Shaping a nanobody against a DNA repair methyltransferase

A proline, its side chain closed into a ring with the backbone, sits between an aspartate and a serine in a loop of our target, the methylated-DNA--protein-cysteine methyltransferase from Oscillospiraceae. The binder, a 126-residue nanobody, reaches this loop and the nearby helices with its three binding loops, CDR1, CDR2 and CDR3.

Target sequence: MEFHQKIYELVRRIPYGKVSSYGQLAVLAGRPGAARAVGHAMRVCRDPSIPCHRVVHQDGSTTASFDAIERHTQQRLLEAEGVLFSSDHKVIMSQFQWRPEIS

Starting nanobody: EVQLQASGGGLVQAGGSLRLSCAASGRTSRLYDTAWFRQAPGKEREFVTAINLRDGSTSYTDSVKGRFTISRDNAKNTVYLEMNSLKPEDTAVYYCATTIVAAGEYVDNEKLYLYWGQGTQVTVSS

Predicted starting complex, target first:
């Protein structure tokens, strides 16, 4: 299975109202430390059925790909799912980071 | 940036029909789900229907099933709402809204919709 396809399958598994990070996805894909390659897979994804808005940076900050559409787009989408943000626009990762059984 | 223009509203007698249009312009390539919401005077805005622009699948609130039909013309970036057998209870401002993510089973969550039209008035007299 190609690395990008493996990443997209993992992203589909992120539950509504939860988030993952580039680093977490790299670990789940069996390539710890490949966070930049995960970031590339997310940037080139053109399938809107993949919930790419549920992927944030490790510190909970939103990604540039959604903010290029309109400022705060990713935050708005995540807040609609019930995700909480701090005053500095970061996801409260301790509460909302996805915790799959296989980590 | 996406702009939505809702049109086609008007005054019609009970039992009549109207067709609403929602035309999208701007950066439309990422649009995924489009929905109609309506708001009657003094009431909260409520979900009416949605269509997935990719596969054409539809959802309807129970009170409009069998009477309303949502459809799409992706070449024109336009979504239509055909309303038949109209009742006075259908009187409302109708808003179209769209988003760039799959709403899935949450199509009725208005917060998922990023772009909203100005609305078009539908008035059904008895």
């Amino acid at each position: 299975m190609e690395f990008h396809q493996k990443i997209y399958e993992l992203v589909r598994r992120i539950p509504y109202g939860k988030v993952s990070s580039y680093g977490q996805l790299a670990v789940l894909a069996g390539r710890p430390g490949a966070a930049r390659a995960v970031g590339h897979a997310m940037r080139v994804c053109r399938d809107p059925s993949i919930p790419c808005h549920r992927v944030v940076h490790q510190d909970g900050s939103t990604t540039a790909s959604f903010d290029a559409i309109e400022r705060h787009t990713q935050q708005r989408l995540l807040e609609a799912e019930g995700v909480l943000f701090s005053s500095d626009h970061k996801v409260i990762m301790s509460q909302f980071q996805w915790r799959p059984e296989i980590s | 940036e996406v702009q939505l223009q809702a049109s086609g509203g008007g005054l019609v007698q009970a039992g009549g029909s109207l067709r609403l249009s929602c035309a999208a312009s701007g950066r439309t390539s990422r649009l995924y789900d489009t929905a109609w919401f309506r708001q009657a005077p003094g009431k909260e805005r409520e979900f009416v229907t949605a269509i997935n622009l990719r596969d054409g699948s539809t959802s309807y609130t129970d009170s409009v099933k069998g009477r309303f039909t949502i459809s799409r013309d992706n070449a024109k970036n336009t979504v239509y709402l055909e309303m038949n057998s109209l009742k006075p209870e259908d009187t409302a401002v109708y808003y179209c809204a769209t988003t760039i993510v799959a709403a899935g089973e949450y199509v009725d969550n208005e917060k998922l919709y990023l772009y909203w039209g100005q609305g078009t008035q539908v008035t059904v007299s008895s």

All structures and binding effects here are computed, not measured. Numbering is sequential along each chain and follows no antibody scheme. Each round is compared with the best design so far, called the reference.

Round 1 changes leucine 114 to aspartate in CDR3, and the variant scores far below the reference. The leucine rests against target Leu77 while its backbone hydrogen-bonds to target Arg76. With aspartate, the nanobody cannot be placed reliably, perhaps because burying a charge beside a hydrophobic side chain is costly.

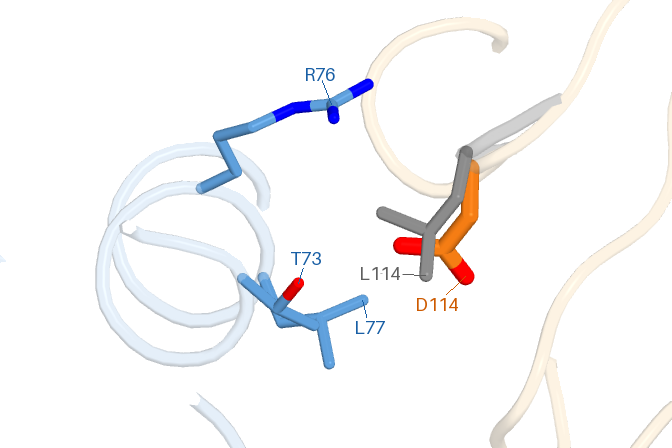
Leucine 114 to aspartate, overlaid on the reference pose, with the old side chain gray, the new one orange, and target Thr73, Arg76 and Leu77 blue. These views use one predicted model apiece and draw its polar contacts as dashes; some don't hold up in repeat predictions, and the text doesn't count them.

Round 2 pairs tyrosine 32 to phenylalanine in CDR1 with isoleucine 100 to methionine in CDR3, giving a predicted loss. In the reference, Tyr32 lies against target Pro48 and Ser49, and Ile100 against target Phe66. The variant's pose is uncertain, so either the missing hydroxyl or the more flexible methionine could be responsible.

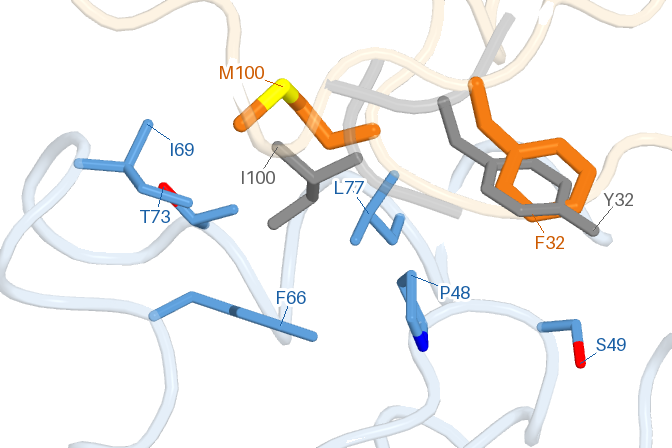
Tyrosine 32 to phenylalanine and isoleucine 100 to methionine, with target Pro48, Ser49 and Phe66.

Round 3 changes tyrosine 32 to alanine, and the modelled interaction gets stronger. Alanine keeps the contact with target Pro48 and gives up Ser49. A methyl group may fit beside the proline more comfortably than an aromatic ring does. This design becomes the reference.

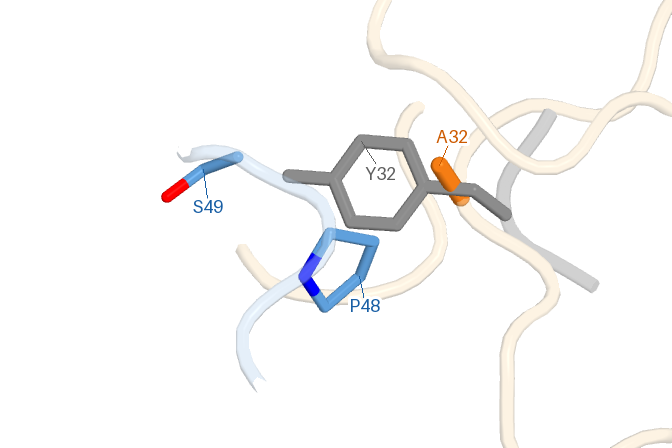
Tyrosine 32 to alanine, with target Pro48 and Ser49.

Round 4 tries arginine 30 to phenylalanine in CDR1 and threonine 99 to histidine in CDR3. The result is a much poorer predicted binder. Arg30 leans on target Ile69 in the reference, and Thr99 just grazes target Leu77. Either new ring might fit badly, but there is no dependable pose to tell us.

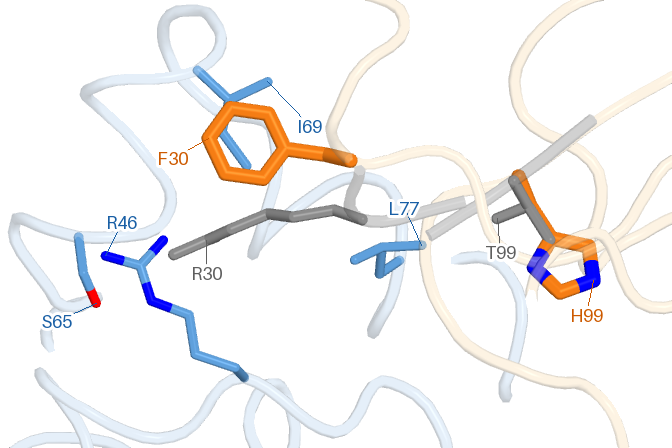
Arginine 30 to phenylalanine and threonine 99 to histidine, with target Arg46, Ser65, Ile69 and Leu77.

Round 5 makes one change in each CDR: serine 29 to tyrosine, arginine 54 to serine and alanine 102 to proline. It scores above the reference. Where Ala102 only brushes target Pro48 and Ser49, Pro102 settles against Ser49, Ile50 and Pro51, and the binder's Val101 picks up target Phe66. Position 29 gains a faint contact with target Pro48, while position 54, by now resting on Pro48, is left skimming it and Ser49. Proline plausibly stiffens CDR3 and adds nonpolar surface, though its share of the gain is not isolated. All three changes carry forward.

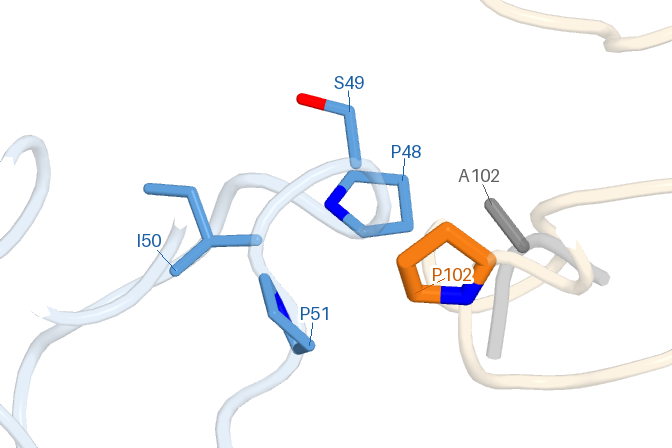
Alanine 102 to proline, with target Pro48, Ser49, Ile50 and Pro51.

Round 6 combines serine 54 to aspartate with two CDR3 changes, leucine 112 to phenylalanine and leucine 114 to valine, for a large predicted loss. In the reference, Ser54 skims the target loop, Leu112 covers target Ala80, and Leu114 meets target Arg76 and Leu77. No trustworthy pose emerges. Reshaping the leucines may spoil their fit on the helix, or the aspartate may repel target Asp47.

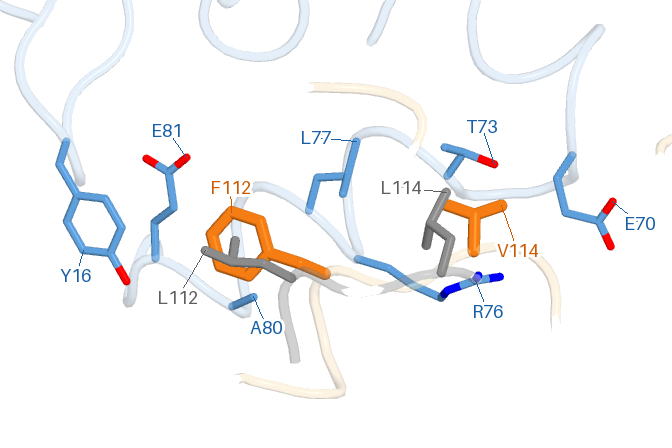
Leucine 112 to phenylalanine and leucine 114 to valine, with target Arg76, Leu77 and Ala80.

Round 7 changes leucine 31 to proline in CDR1 and serine 54 to arginine. By the model, this variant is far less likely to bind. Position 31 grazes target Pro48 either way, and Arg54 trades serine's light contacts for a salt bridge to target Asp47. These contacts do not explain the loss, although proline could strain CDR1. A new salt bridge is no guarantee of a better design.

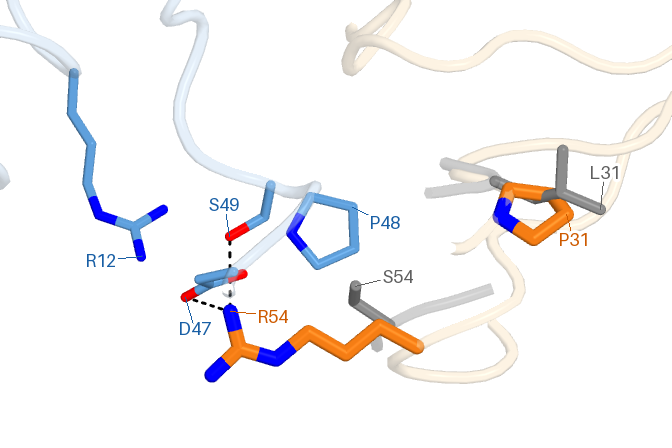
Leucine 31 to proline and serine 54 to arginine, with target Asp47, Pro48 and Ser49.

Round 8 takes alanine 32 to methionine and, in CDR3, tyrosine 115 to glycine. The modelled interaction gets much weaker. Ala32 sits on target Pro48 and Tyr115 just reaches target Ile69, but the variant has no reliable placement. Methionine may crowd the proline, and glycine may loosen CDR3.

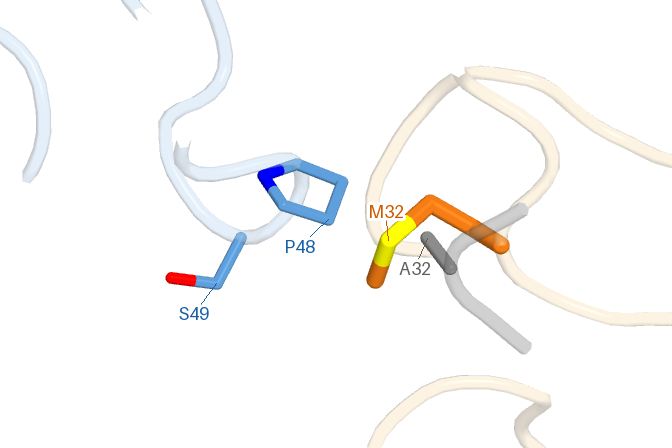
Alanine 32 to methionine, with target Pro48 and Ser49.

Round 9 changes alanine 32 to tyrosine, proline 102 to alanine and alanine 103 to glycine, and scores far below the reference. Ala32 and Pro102 both rest on the target loop, whereas Ala103 has no lasting contact. The new pose is unresolved, but undoing two earlier changes at that loop is a likely cause.

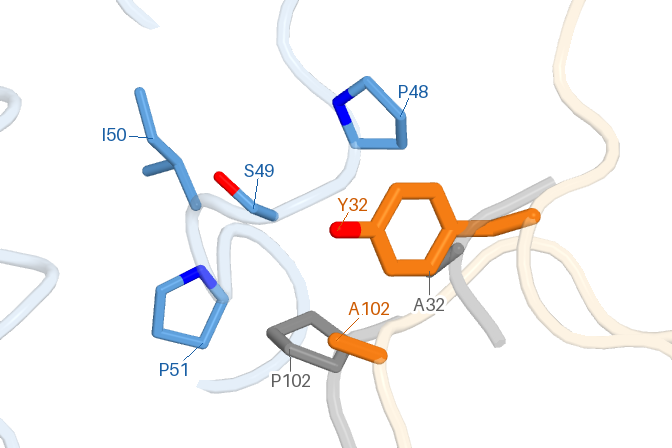
Alanine 32 to tyrosine and proline 102 to alanine, with target Pro48 through Pro51.

Round 10 changes alanine 103 to valine and glutamate 105 to lysine, both in CDR3, for a predicted gain. Neither position touches the target consistently before or after, and the binder's Val101 even loses target Phe66, so the contacts leave this result unexplained. An effect on loop shape or overall charge is possible. Both changes join the reference.

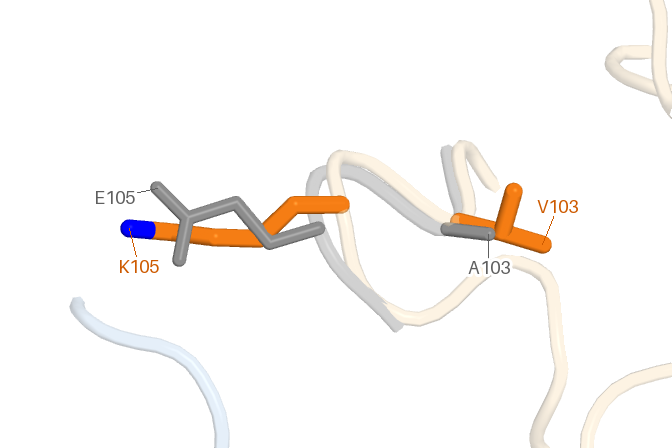
Alanine 103 to valine and glutamate 105 to lysine, with no target residue near enough to draw.

Round 11 brings leucine 31 to phenylalanine and tyrosine 115 to tryptophan, making a better predicted binder. Position 31 still only grazes target Pro48, but Trp115 lies against target Ile69, which tyrosine scarcely reaches. The binder's Tyr29 also settles on Ile69, as its Arg30 moves from there to target Arg46 and Pro48. The larger indole ring may help enclose the isoleucine, though Phe31 could contribute by rearranging CDR1. Both are kept.

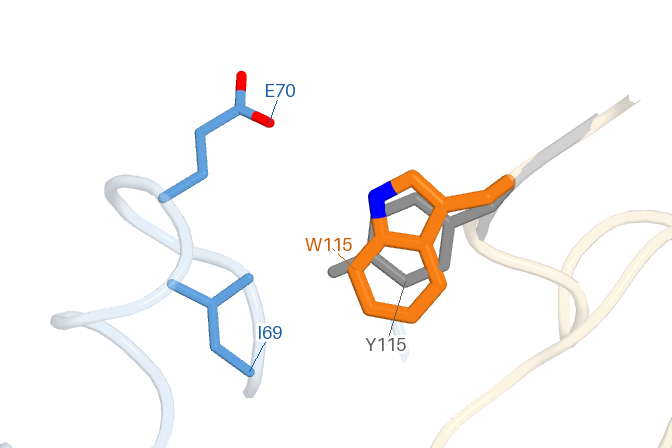
Tyrosine 115 to tryptophan, with target Ile69 and Glu70.

Round 12 changes tyrosine 29 to serine and proline 102 to alanine, and the predicted loss is large. Position 29 lets go of target Ile69, and position 102 exchanges its hold on target Ser49, Ile50 and Pro51 for faint contact with Pro48 and Ser49. The binder's Arg30 returns to Ile69 and hydrogen-bonds to the backbone of target Ser65, while its Ile100 shifts from Ile69 to Leu77. These adjustments apparently cannot replace what one or both rings provide.

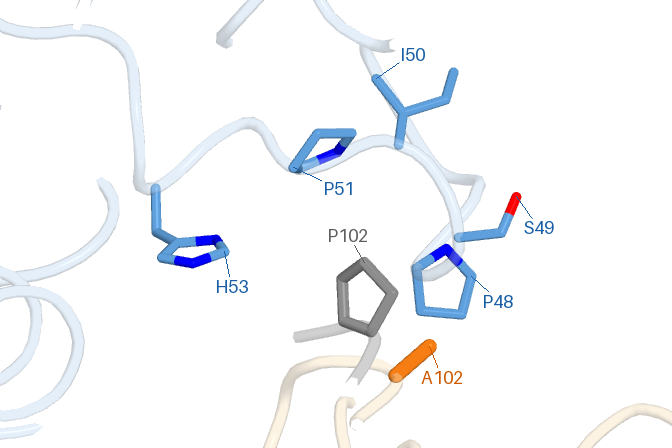
Proline 102 to alanine, with target Pro48 through Pro51 and His53.

Round 13 combines tyrosine 29 to arginine with tyrosine 106 to arginine and lysine 111 to isoleucine, the latter two in CDR3. It scores far below the reference. The original residues lie on target Ile69, Tyr16 and Ala80, respectively, and the variant finds no convincing pose. Replacing aromatic surfaces with charged chains may be costly, but the three effects cannot be separated.

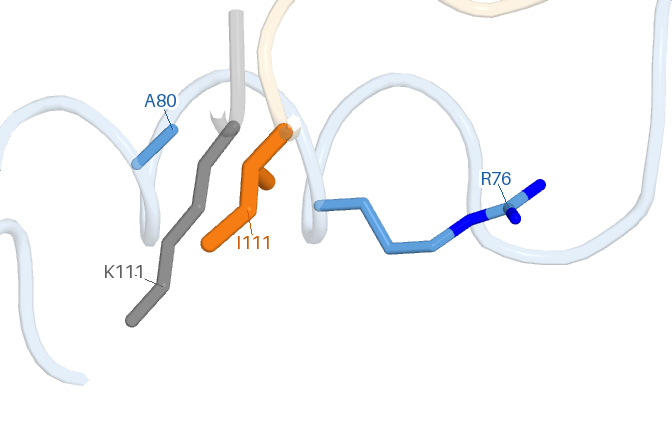
Lysine 111 to isoleucine, with target Arg76 and Ala80.

Round 14 changes serine 54 to alanine and scores about level with the reference, which stays. Serine's faint contacts with target Asp47, Pro48 and Ser49 disappear, and the binder's Leu114 gains target Thr73. The hydroxyl seems to contribute little.

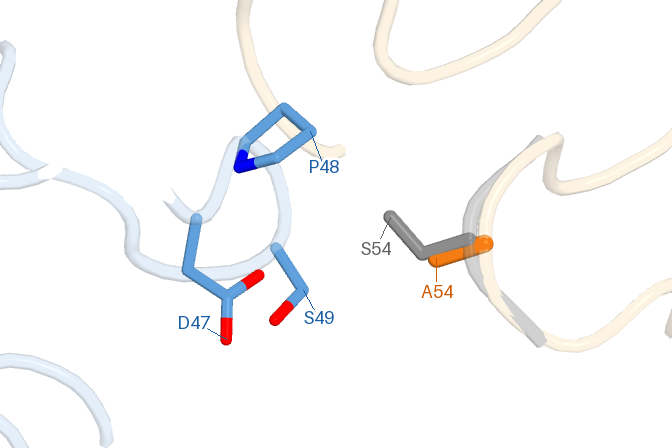
Serine 54 to alanine, with target Asp47, Pro48 and Ser49.

Round 15 changes proline 102 to aspartate, and the modelled interaction gets weaker. Aspartate keeps target Ser49 but loses Ile50 and Pro51. The binder's Ala32 leaves target Pro48, Ile100 slips from target Ile69 to Leu77, and Val101 loses target Phe66, a contact the reference has regained. New hydrogen bonds from Arg30 and Leu114 to the target do not make up the difference. This single change suggests that a rigid, nonpolar ring suits the spot better than a carboxylate.

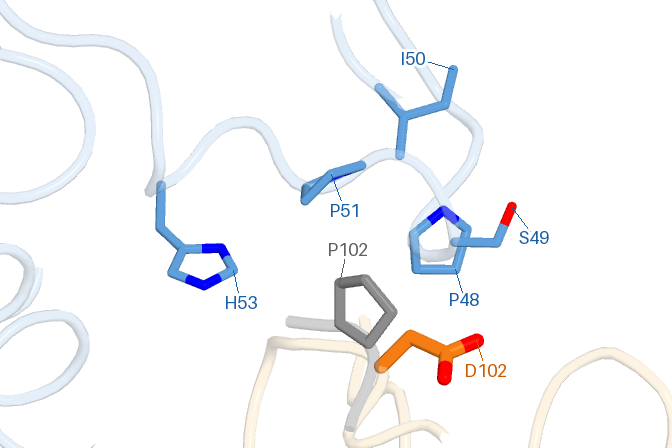
Proline 102 to aspartate, with target Pro48 through Pro51 and His53.

Round 16 changes valine 101 to tyrosine in CDR3, leaving the nanobody far less likely to bind, by the model. Valine nestles among target His53, Phe66 and Leu77. With tyrosine the complex has no clear arrangement, probably because the ring is too large for that space.

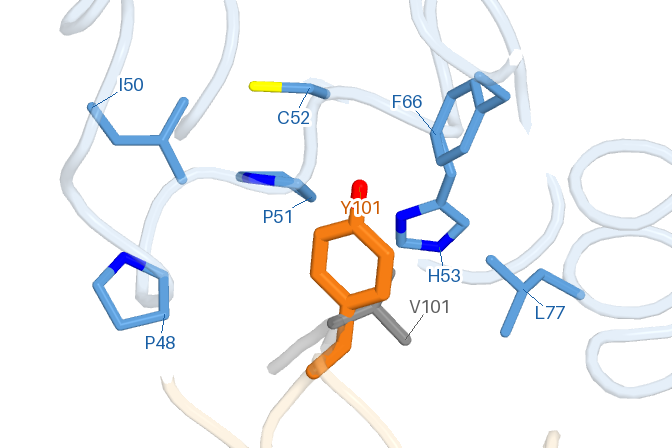
Valine 101 to tyrosine, with target His53, Phe66 and Leu77.

The best design overall is the one from round 11, a far better predicted binder than the start. It carries Tyr29, Phe31, Ala32, Ser54, Pro102, Val103, Lys105 and Trp115. Its interface is predicted with confidence, although its Arg30 sits close to the like charge of target Arg46.

Final nanobody: EVQLQASGGGLVQAGGSLRLSCAASGRTYRFADTAWFRQAPGKEREFVTAINLSDGSTSYTDSVKGRFTISRDNAKNTVYLEMNSLKPEDTAVYYCATTIVPVGKYVDNEKLYLWWGQGTQVTVSS

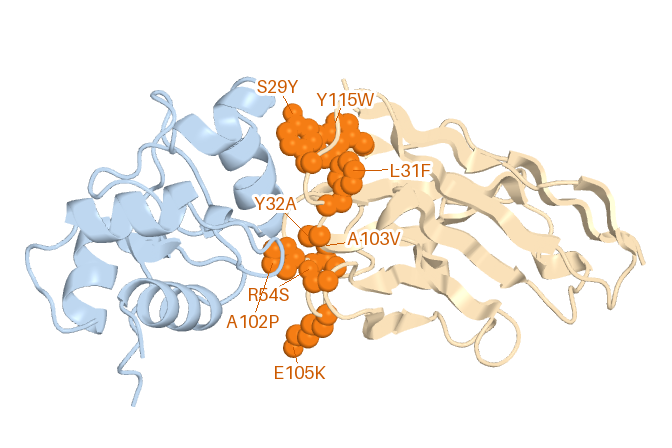
The whole final complex, with the target pale blue, the nanobody pale orange and side chains that differ from the start as orange spheres.

The predictions favor a mostly nonpolar, closely fitted interface led by CDR3. Along the target loop from Pro48 to Pro51, they favor a small alanine at binder position 32 and a proline at 102. On the helices, they favor aliphatic Ile100, compact Val101 and Leu114 around target Phe66 and Leu77, with aromatic rings at 29 and 115 against target Ile69, though those rings are supported only by combined changes. The binder also retains Tyr106 on target Tyr16, Lys111 and Leu112 on target Ala80, and the untested Asn109, which hydrogen-bonds to both target residues. Serine or alanine serves at 54, with no need for a salt bridge. The predictions argue against aspartate at 102 or 114 and against bulky side chains at 32 or 101.